Antibody Fv variants against Flavobacterium GldH

An aspartate that meets both an arginine and a tyrosine of the starting antibody marks this site on GldH, a gliding motility lipoprotein from Flavobacterium. The surrounding strands and loops mix hydrophobic side chains with further acidic ones. All structures and changes in binding described here are computed, and none is measured.

Target sequence: MKAKLILFALVFVLTSCNKNEVYDEFNRDFSDNRWEAKDVKLFEFENIQSEGVCELKLHFGHISGFQFKEVPLEVEITTPDGKVETLPVVMKLIDESGNDIGDCTGDICDVFQTIKTFDILEKGKYKVAVKSKFTGPYLPNALGVGILIERQK

Starting design: VH: QVQLVQSGAEVKKPGSSVKVSCKASGGTSSRSYASWVRQAPGQGLEYLGYIYPYYDIARYNQKFKGRVTITADKSTSTAYMELSSLRSEDTAVYYCARTYKYYDFGREDEYWGQGTMVTVSS VL: DVVMTQSPLSLPVTLGQPASISCRSSQSVVRSEDNTQLYWFQQRPGQSPRRLIYKASNRDSGVPDRFSGSGSGTDFTLKISRVEAEDVGVYYCMQGIQSPQTFGQGTKLEIK

Backbone model:
């Protein structure tokens, strides 16, 4: 009884933080702030109940004044039925005036960009693979990449 | 509701060090950073630096370079500020503040600790 | 360092009347559209500071709507539409565009 109550309280605290959040994971494993094309970031989660309309957002953390306005990425989504969808994504980081698009604290910036909307987010296991398609040897000044899935109201 | 509780007042001799703790309870976002600000008696506010544990990054006011260290323990939601080689002019109330950022970008929350008086007397 | 200059430094106000505090920065504190790194704080007597306004014009949660922030570039204003007794204290602006973050000198608001 106490263990179930503790687990329930933990879940309640997490859901009260962001009631619309279905999944949020962020990978910060970037040696020397470099993202190489071979470094595929994997995100796995199990959706415990079907949800209505949901958005999948990419979260990219970077140092401000990024030297590229846009970064090409590839996102591969495996849905619970085993179907695989591959999305070419262009992350927009710097506007036409040279200003950071993201929310910056000092020189640390976070960009969130919606890349897919699910009409229904089905119950079951999802896998999301994110990789850089930057043509150089590595994408510099990368601090992290993640996915966020939120319910739409 | 987020609450920040700081360690108690300290009386220190010149040349020694002080480490002030700041424990947060009730936080609702993993994207938060902790700032340290001080206020000498009868004076304004002075920024010491911050730590952004989400990225494992700390930034310092260069005025204090070499004397201030800001760290965090994520498992206890506690930030620390250590000031070394204390001088009489370091006598001040030391405040921590915690800023929580949310994904919708239309909302930030910031909370302040009660302050810690550090007295450096010769 | 970016220098933040507040005016006036002392502001006596009659209860129920408006108050206005000016803050000027030595360089632009605008990072981008909707990201102006200008913040306002209130410190009541004997209390810790409290943030009122973030990114120039956004009120923090729980801040009464009689407080508003405005301005751009290097010139910013905090307004209180109707001063109440609880508004007594010192008000500070702060810039977050450049390390180190710096505060203005403070404006002491008093009731006449």
């Amino acid at each position: 009884m106490k263990a179930k109550l503790i687990l329930f309280a933990l879940v309640f605290v997490l859901t009260s933080c962001n009631k619309n959040e279905v999944y949020d994971e962020f990978n910060r494993d970037f040696s020397d702030n470099r993202w190489e094309a071979k470094d595929v970031k994997l995100f796995e989660f199990e959706n415990i109940q079907s949800e209505g309309v949901c958005e999948l957002k990419l979260h990219f953390g970077h140092i401000s004044g990024f030297q590229f306005k846009e970064v090409p990425l590839e996102v591969e989504i495996t849905t619970p039925d085993g179907k695989v969808e591959t999305l070419p994504v262009v992350m927009k980081l710097i506007d036409e005036s040279g200003n950071d698009i993201g929310d910056c604290t000092g020189d640390i910036c976070d960009v969130f960009q919606t890349i897919k909307t699910f009409d229904i987010l089905e119950k079951g296991k999802y896998k999301v693979a994110v990789k850089s398609k930057f043509t150089g040897p590595y994408l510099p000044n990368a601090l992290g990449v993640g996915i966020l899935i939120e319910r739409q109201k | 509701q987020v609450q920040l509780v700081q360690s108690g007042a300290e009386v220190k001799k010149p040349g020694s060090s002080v480490k002030v703790s700041c424990k947060a309870s009730g936080g609702t976002s993993s994207r938060s950073y902790a700032s340290w600000v001080r206020q000498a008696p009868g004076q304004g506010l002075e920024y010491l630096g911050y730590i952004y544990p989400y990225y494992d990054i700390a930034r310092y006011n260069q005025k204090f370079k070499g004397r201030v260290t800001i760290t965090a323990d994520k498992s206890t939601s506690t930030a620390y500020m250590e000031l070394s080689s204390l001088r009489s002019e370091d006598t001040a109330v030391y405040y921590c503040a915690r800023t929580y950022k949310y994904y919708d970008f239309g909302r930030e929350d910031e909370y302040w600790g009660q302050g810690t008086m550090v007295t450096v007397s010769s | 360092d970016v220098v933040m200059t507040q005016s006036p430094l002392s502001l006596p106000v009659t209860l129920g009347q408006p108050a206005s505090i000016s803050c000027r920065s030595s360089q632009s504190v605008v990072r981008s559209e909707d990201n102006t790194q200008l913040y306002w704080f209130q410190q009541r007597p004997g209390q810790s500071p409290r943030r009122l306004i973030y990114k120039a014009s956004n009120r923090d949660s729980g801040v009464p709507d009689r407080f508003s922030g405005s301005g751009s570039g290097t010139d910013f204003t905090l307004k209180i539409s109707r001063v109440e007794a609880e508004d007594v204290g010192v008000y500070y602006c702060m810039q977050g565009i450049q390390s180190p973050q710096t505060f203005g000198q403070g404006t002491k608001l008093e009731i006449k």

Numbering runs sequentially along each chain and follows no antibody scheme. Binder residues carry the prefix VH or VL, and residues without one belong to the target.

Variant 1. VH Y103H replaces a CDR-H3 tyrosine that hydrogen-bonds to D24 and lies against D24, F112 and L148. The variant is a better predicted binder, and the edit is kept. Histidine retains the hydrogen bond and the contacts with F112 and L148 but no longer presses against D24. A smaller polar ring may fit this border between acidic and hydrophobic surface more easily.

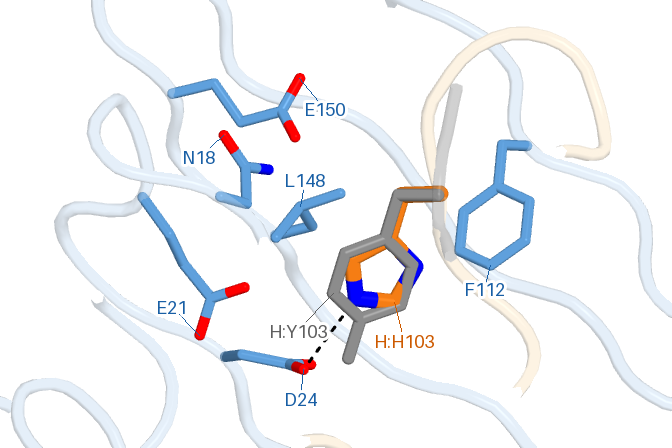
VH Y103H, with the old side chain in gray, the new one in orange and target residues, including D24, F112, L148 and E150, in blue. Each close-up shows one of several predicted models, with close polar atoms joined by dashes; the text goes by what most predictions agree on, which may be fewer bonds.

Variant 2. VL S32L alters a CDR-L1 serine that touches N99 and hydrogen-bonds to the D100 backbone. Predicted binding is about the same, so serine stays. Leucine rests on I101 instead, and this hydrophobic contact may offset the lost polar one.

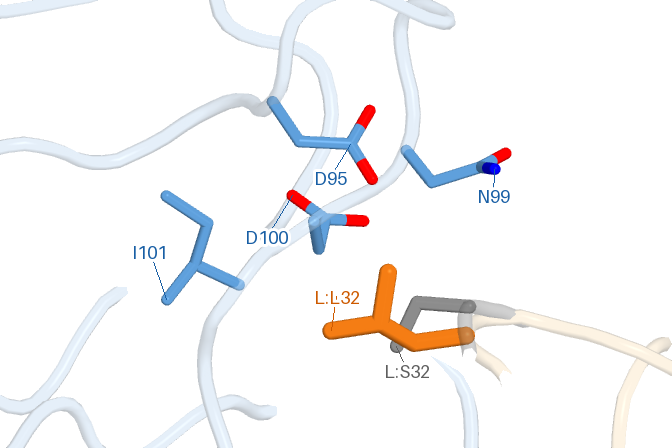
VL S32L near target D95, N99, D100 and I101.

Variant 3. VH R31E/G106Q changes a CDR-H1 arginine that forms a salt bridge with D110 and leans on F112, along with a CDR-H3 glycine that grazes D103. The modelled interface deteriorates, and both edits are dropped. The glutamate hydrogen-bonds to H59, the glutamine finds no lasting partner, and the contacts of VH T28 with C17 and VH Y54 with H59 disappear. Reversing the charge beside D110 is the likely cause, although neither edit is tested alone.

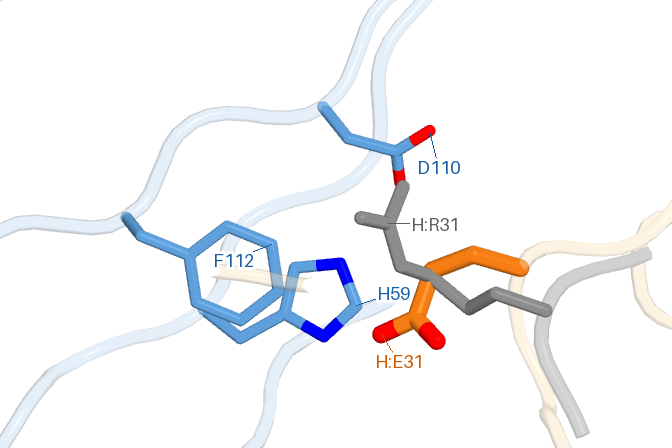
VH R31E with target H59, D110 and F112.

Variant 4. In VH Y54L/VL Q101R, the outgoing CDR-H2 tyrosine lies against F26 and H59 and makes a backbone hydrogen bond to R28, while the CDR-L3 glutamine has no stable contact. The pair is predicted to boost binding and is carried forward. Leucine keeps the F26 and R28 interactions, and the new arginine just reaches T105. VH R31 now touches H59 and moves its salt bridge from D110 to D24, and VH Y50 gains a hydrogen bond to the T105 backbone. The smaller leucine may let its neighbours settle differently, but the gain cannot be assigned to one edit.

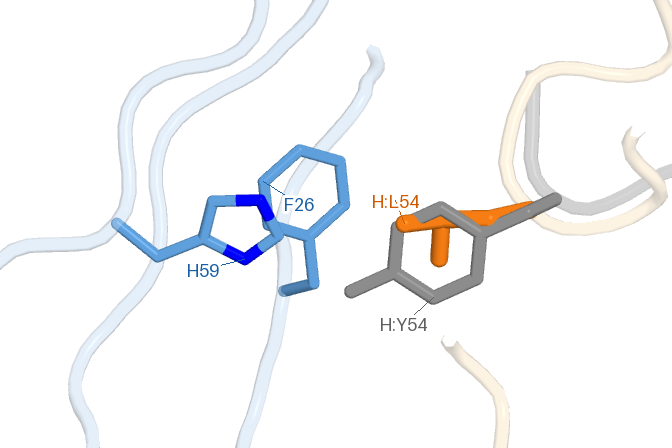
VH Y54L beside target F26 and H59.

Variant 5. VH S30H/Y55K replaces a CDR-H1 serine that skims D24 and a CDR-H2 tyrosine that sits among F26, G61, I108, D110 and L143, hydrogen-bonding to D110. The result is a far poorer predicted binder and is discarded. Histidine hydrogen-bonds to D24 and touches F26. Lysine lies along R28 and L143 and bonds to their backbones, while VH K101 loses a salt bridge to D110. A flexible, charged chain probably cannot cover this largely hydrophobic patch as the ring does, though the histidine may also contribute to the loss.

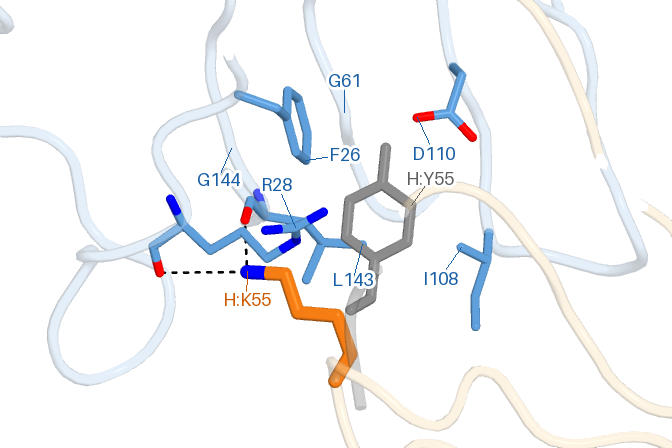
VH Y55K among target F26, R28, G61, I108, D110 and L143.

Variant 6. VL S32T/R101Y edits the serine that contacts N99 and the D100 backbone, and the arginine at the edge of T105. The modelled interface is no better or worse overall, and neither edit is kept. Threonine touches N99 but lacks the hydrogen bond to D100, and tyrosine only brushes G106. Both positions appear to be peripheral.

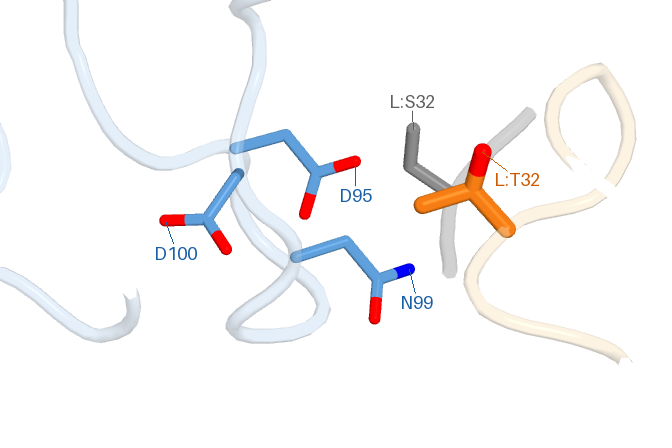
VL S32T near target D95, N99 and D100.

Variant 7. VL V29L lengthens a CDR-L1 side chain that makes no consistent contact with GldH. Predicted binding holds level, and valine remains. Leucine also stays clear of the target, which plausibly explains the lack of effect.

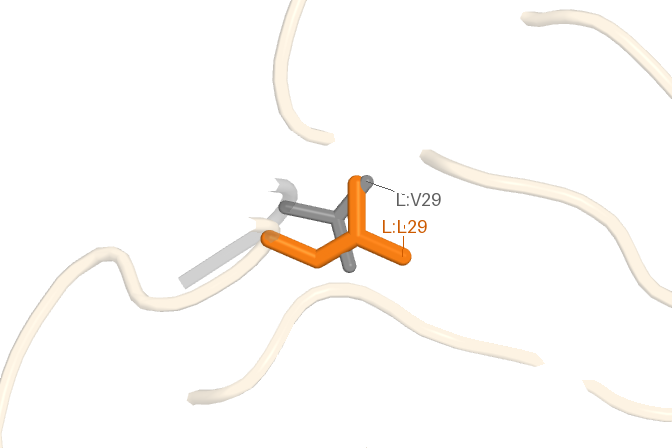
VL V29L, with no target residue close enough to be drawn.

Variant 8. VH I57K puts a charge in place of a CDR-H2 isoleucine resting on I108 and L143. The variant is predicted to bind about as well as the best design so far and is not adopted. Lysine keeps the I108 contact and loses L143. Its aliphatic stem may partly stand in for the isoleucine.

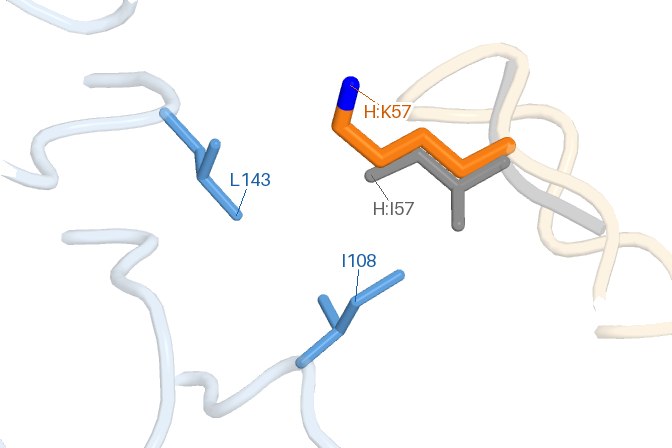
VH I57K with target I108 and L143.

Variant 9. VH P53L replaces a CDR-H2 proline that has no stable target contact. The modelled interface improves, and the edit is retained. Leucine does not engage the target either, but the adjacent VH Y52 shifts its packing from D110 to T105, and VH R31 loses its salt bridge to D24. Direct contacts do not explain the gain, which may come from freeing the loop backbone.

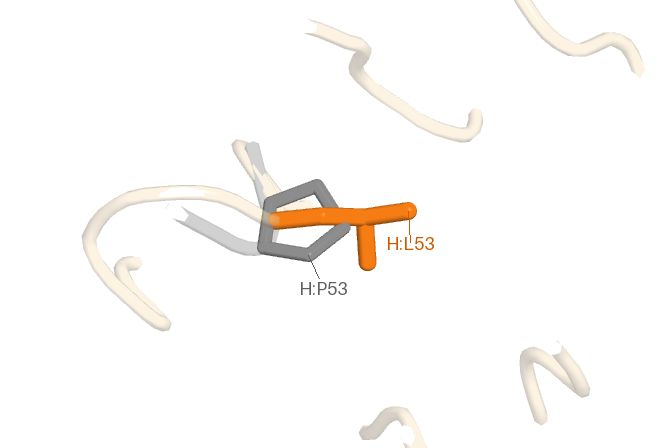
VH P53L, with no target residue within drawing distance.

Variant 10. VL Q37M changes a CDR-L1 glutamine in marginal contact with C104. Binding is expected to be essentially unchanged, so glutamine stays. Methionine touches C104 just as lightly, probably too little for side-chain polarity to matter.

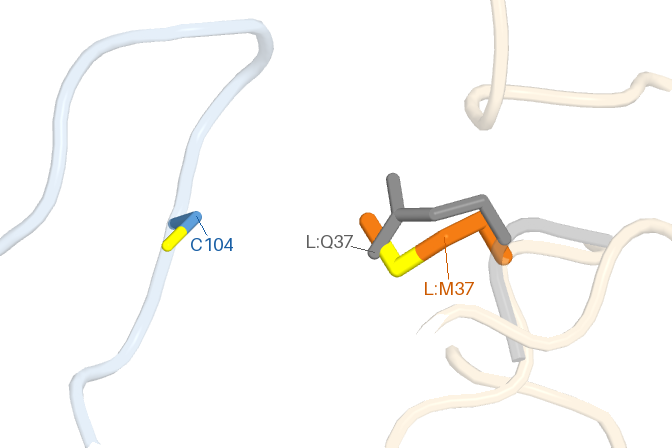
VL Q37M beside target C104.

Variant 11. VH Y50M/F105D replaces a CDR-H2 tyrosine that lies on T105 and hydrogen-bonds to its backbone, and a CDR-H3 phenylalanine that at this stage has no lasting contact. Together the edits give a better predicted binder, which becomes the best design so far. Methionine scarcely reaches T105, and the aspartate has no steady partner. VH Y52 takes over the bond to the T105 backbone and gives up one to D110. This rearrangement may help, but the two edits' contributions cannot be separated.

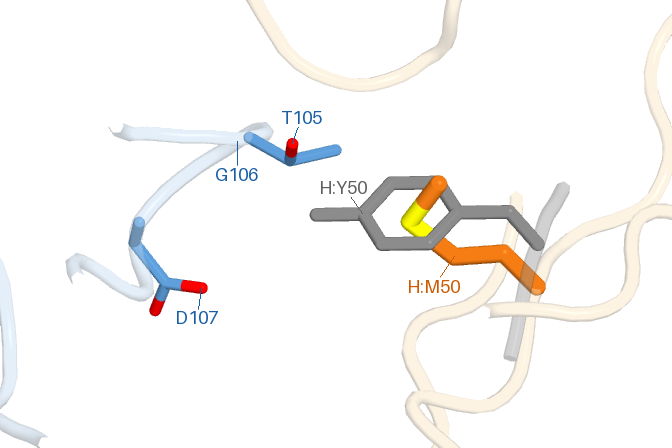
VH Y50M near target T105, G106 and D107.

Variant 12. VH S30F/Y52R alters a serine now clear of the target and the tyrosine that covers T105 and I108 and bonds to the T105 backbone. Predicted binding hardly moves, and the pair is set aside. Phenylalanine makes no stable contact. Arginine keeps the packing, bonds to the I108 backbone and forms a salt bridge with D110, while VH R31 trades a salt bridge with D103 for one with D24. The contacts seem to be redistributed without net benefit.

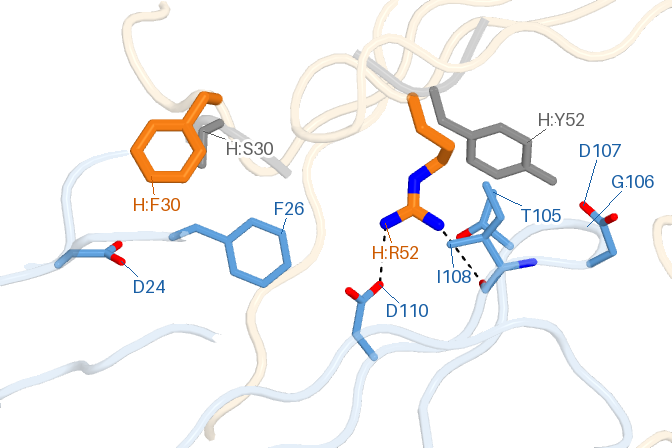
VH S30F/Y52R with target residues including D24, F26, T105, I108 and D110.

Variant 13. VL K55N removes the charge of a CDR-L2 lysine paired with D103. The variant is a comparable predicted binder, and lysine is retained. Asparagine has no lasting contact, so the salt bridge appears dispensable, perhaps because VH R31 and VH K101 also pair with D103.

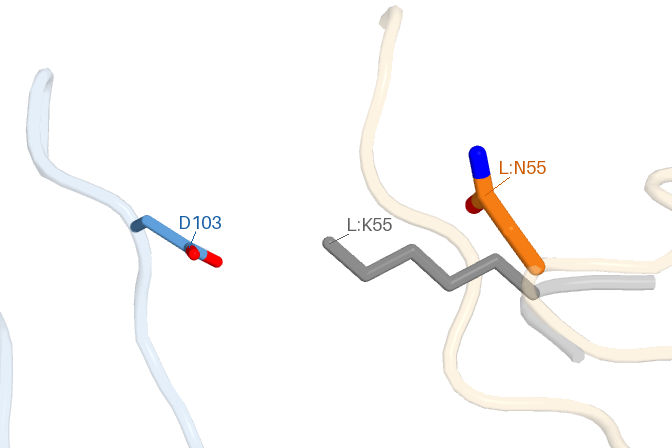
VL K55N and target D103.

Variant 14. VH Y55I replaces the tyrosine that contacts F26, G61, I108 and L143, hydrogen-bonds to D110 and makes a backbone bond to R28. The edit is predicted to diminish binding sharply and is rejected. Isoleucine touches F26, R28, I108 and L143 and keeps the backbone bond, but loses G61 and D110. The binder shifts on the target, and VH R31 loses its salt bridges to D103 and D110 while gaining one to D24. This single edit suggests that hydrophobicity is insufficient without the reach and hydroxyl of tyrosine.

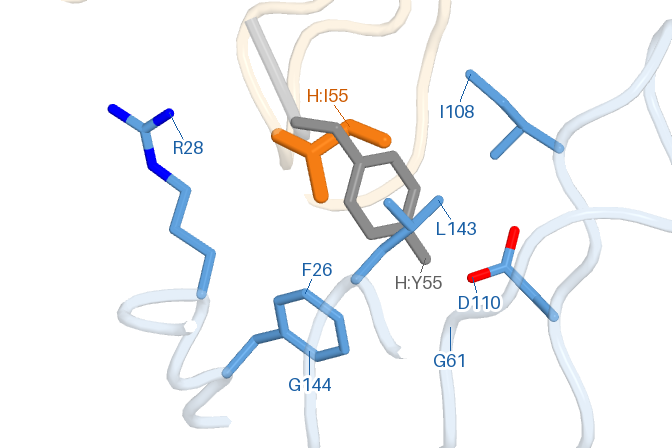
VH Y55I among target F26, R28, G61, I108, D110 and L143.

Variant 15. VH Y33H/Y55P changes a CDR-H1 tyrosine lying on T105 and the CDR-H2 tyrosine that spans the patch from F26 to D110. The modelled interface deteriorates greatly, and neither edit is kept. Histidine still touches T105, but proline holds none of its predecessor's contacts, and VH R31 again parts from D103 and D110. Given variant 14, loss of VH Y55 is probably the main cause.

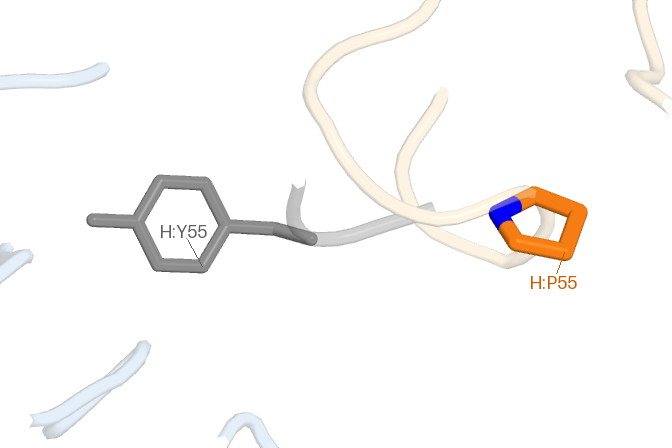
VH Y55P, with the old binder laid onto the new pose and no target residue close enough to be drawn.

The best design overall is variant 11, which carries VH Y50M/P53L/Y54L/Y103H/F105D and VL Q101R. It is a far better predicted binder than the starting design, and its interface is modelled with confidence.

Final design: VH: QVQLVQSGAEVKKPGSSVKVSCKASGGTSSRSYASWVRQAPGQGLEYLGMIYLLYDIARYNQKFKGRVTITADKSTSTAYMELSSLRSEDTAVYYCARTYKYHDDGREDEYWGQGTMVTVSS VL: DVVMTQSPLSLPVTLGQPASISCRSSQSVVRSEDNTQLYWFQQRPGQSPRRLIYKASNRDSGVPDRFSGSGSGTDFTLKISRVEAEDVGVYYCMQGIQSPRTFGQGTKLEIK

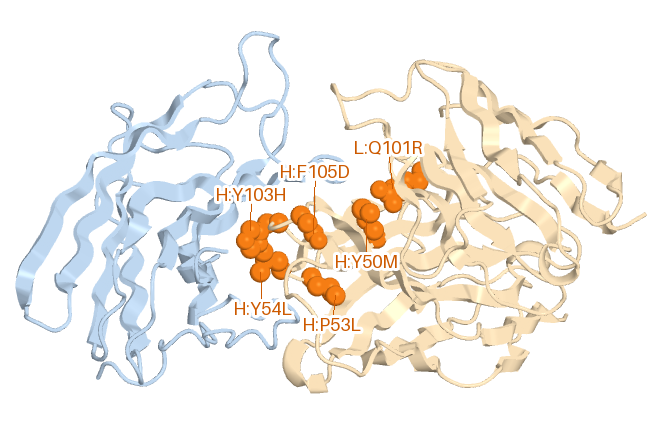
The whole final complex, with the target in pale blue, the binder in pale orange and side chains that differ from the start as orange spheres.

Above all, the predictions favor tyrosine at VH 55, where the ring covers F26, G61, I108 and L143 and the hydroxyl can bond to D110. They also favor arginine at VH 31, facing D103 and D110, and the compact ring of histidine at VH 103, which in the final model touches F112 and bonds to E150. Leucine is preferred to proline at VH 53. Leucine against F26 at VH 54 and methionine at VH 50 are supported only together with VL R101 and VH D105, respectively. VH R59 and VH K101 pair with D107 and D103, although no variant tests them.

The changes to avoid are lysine, isoleucine or proline at VH 55 and, probably, an acidic residue at VH 31. The edits tried in CDR-L1 and CDR-L2 leave predicted binding about the same, so the modelled interface appears to rest mainly on the VH loops.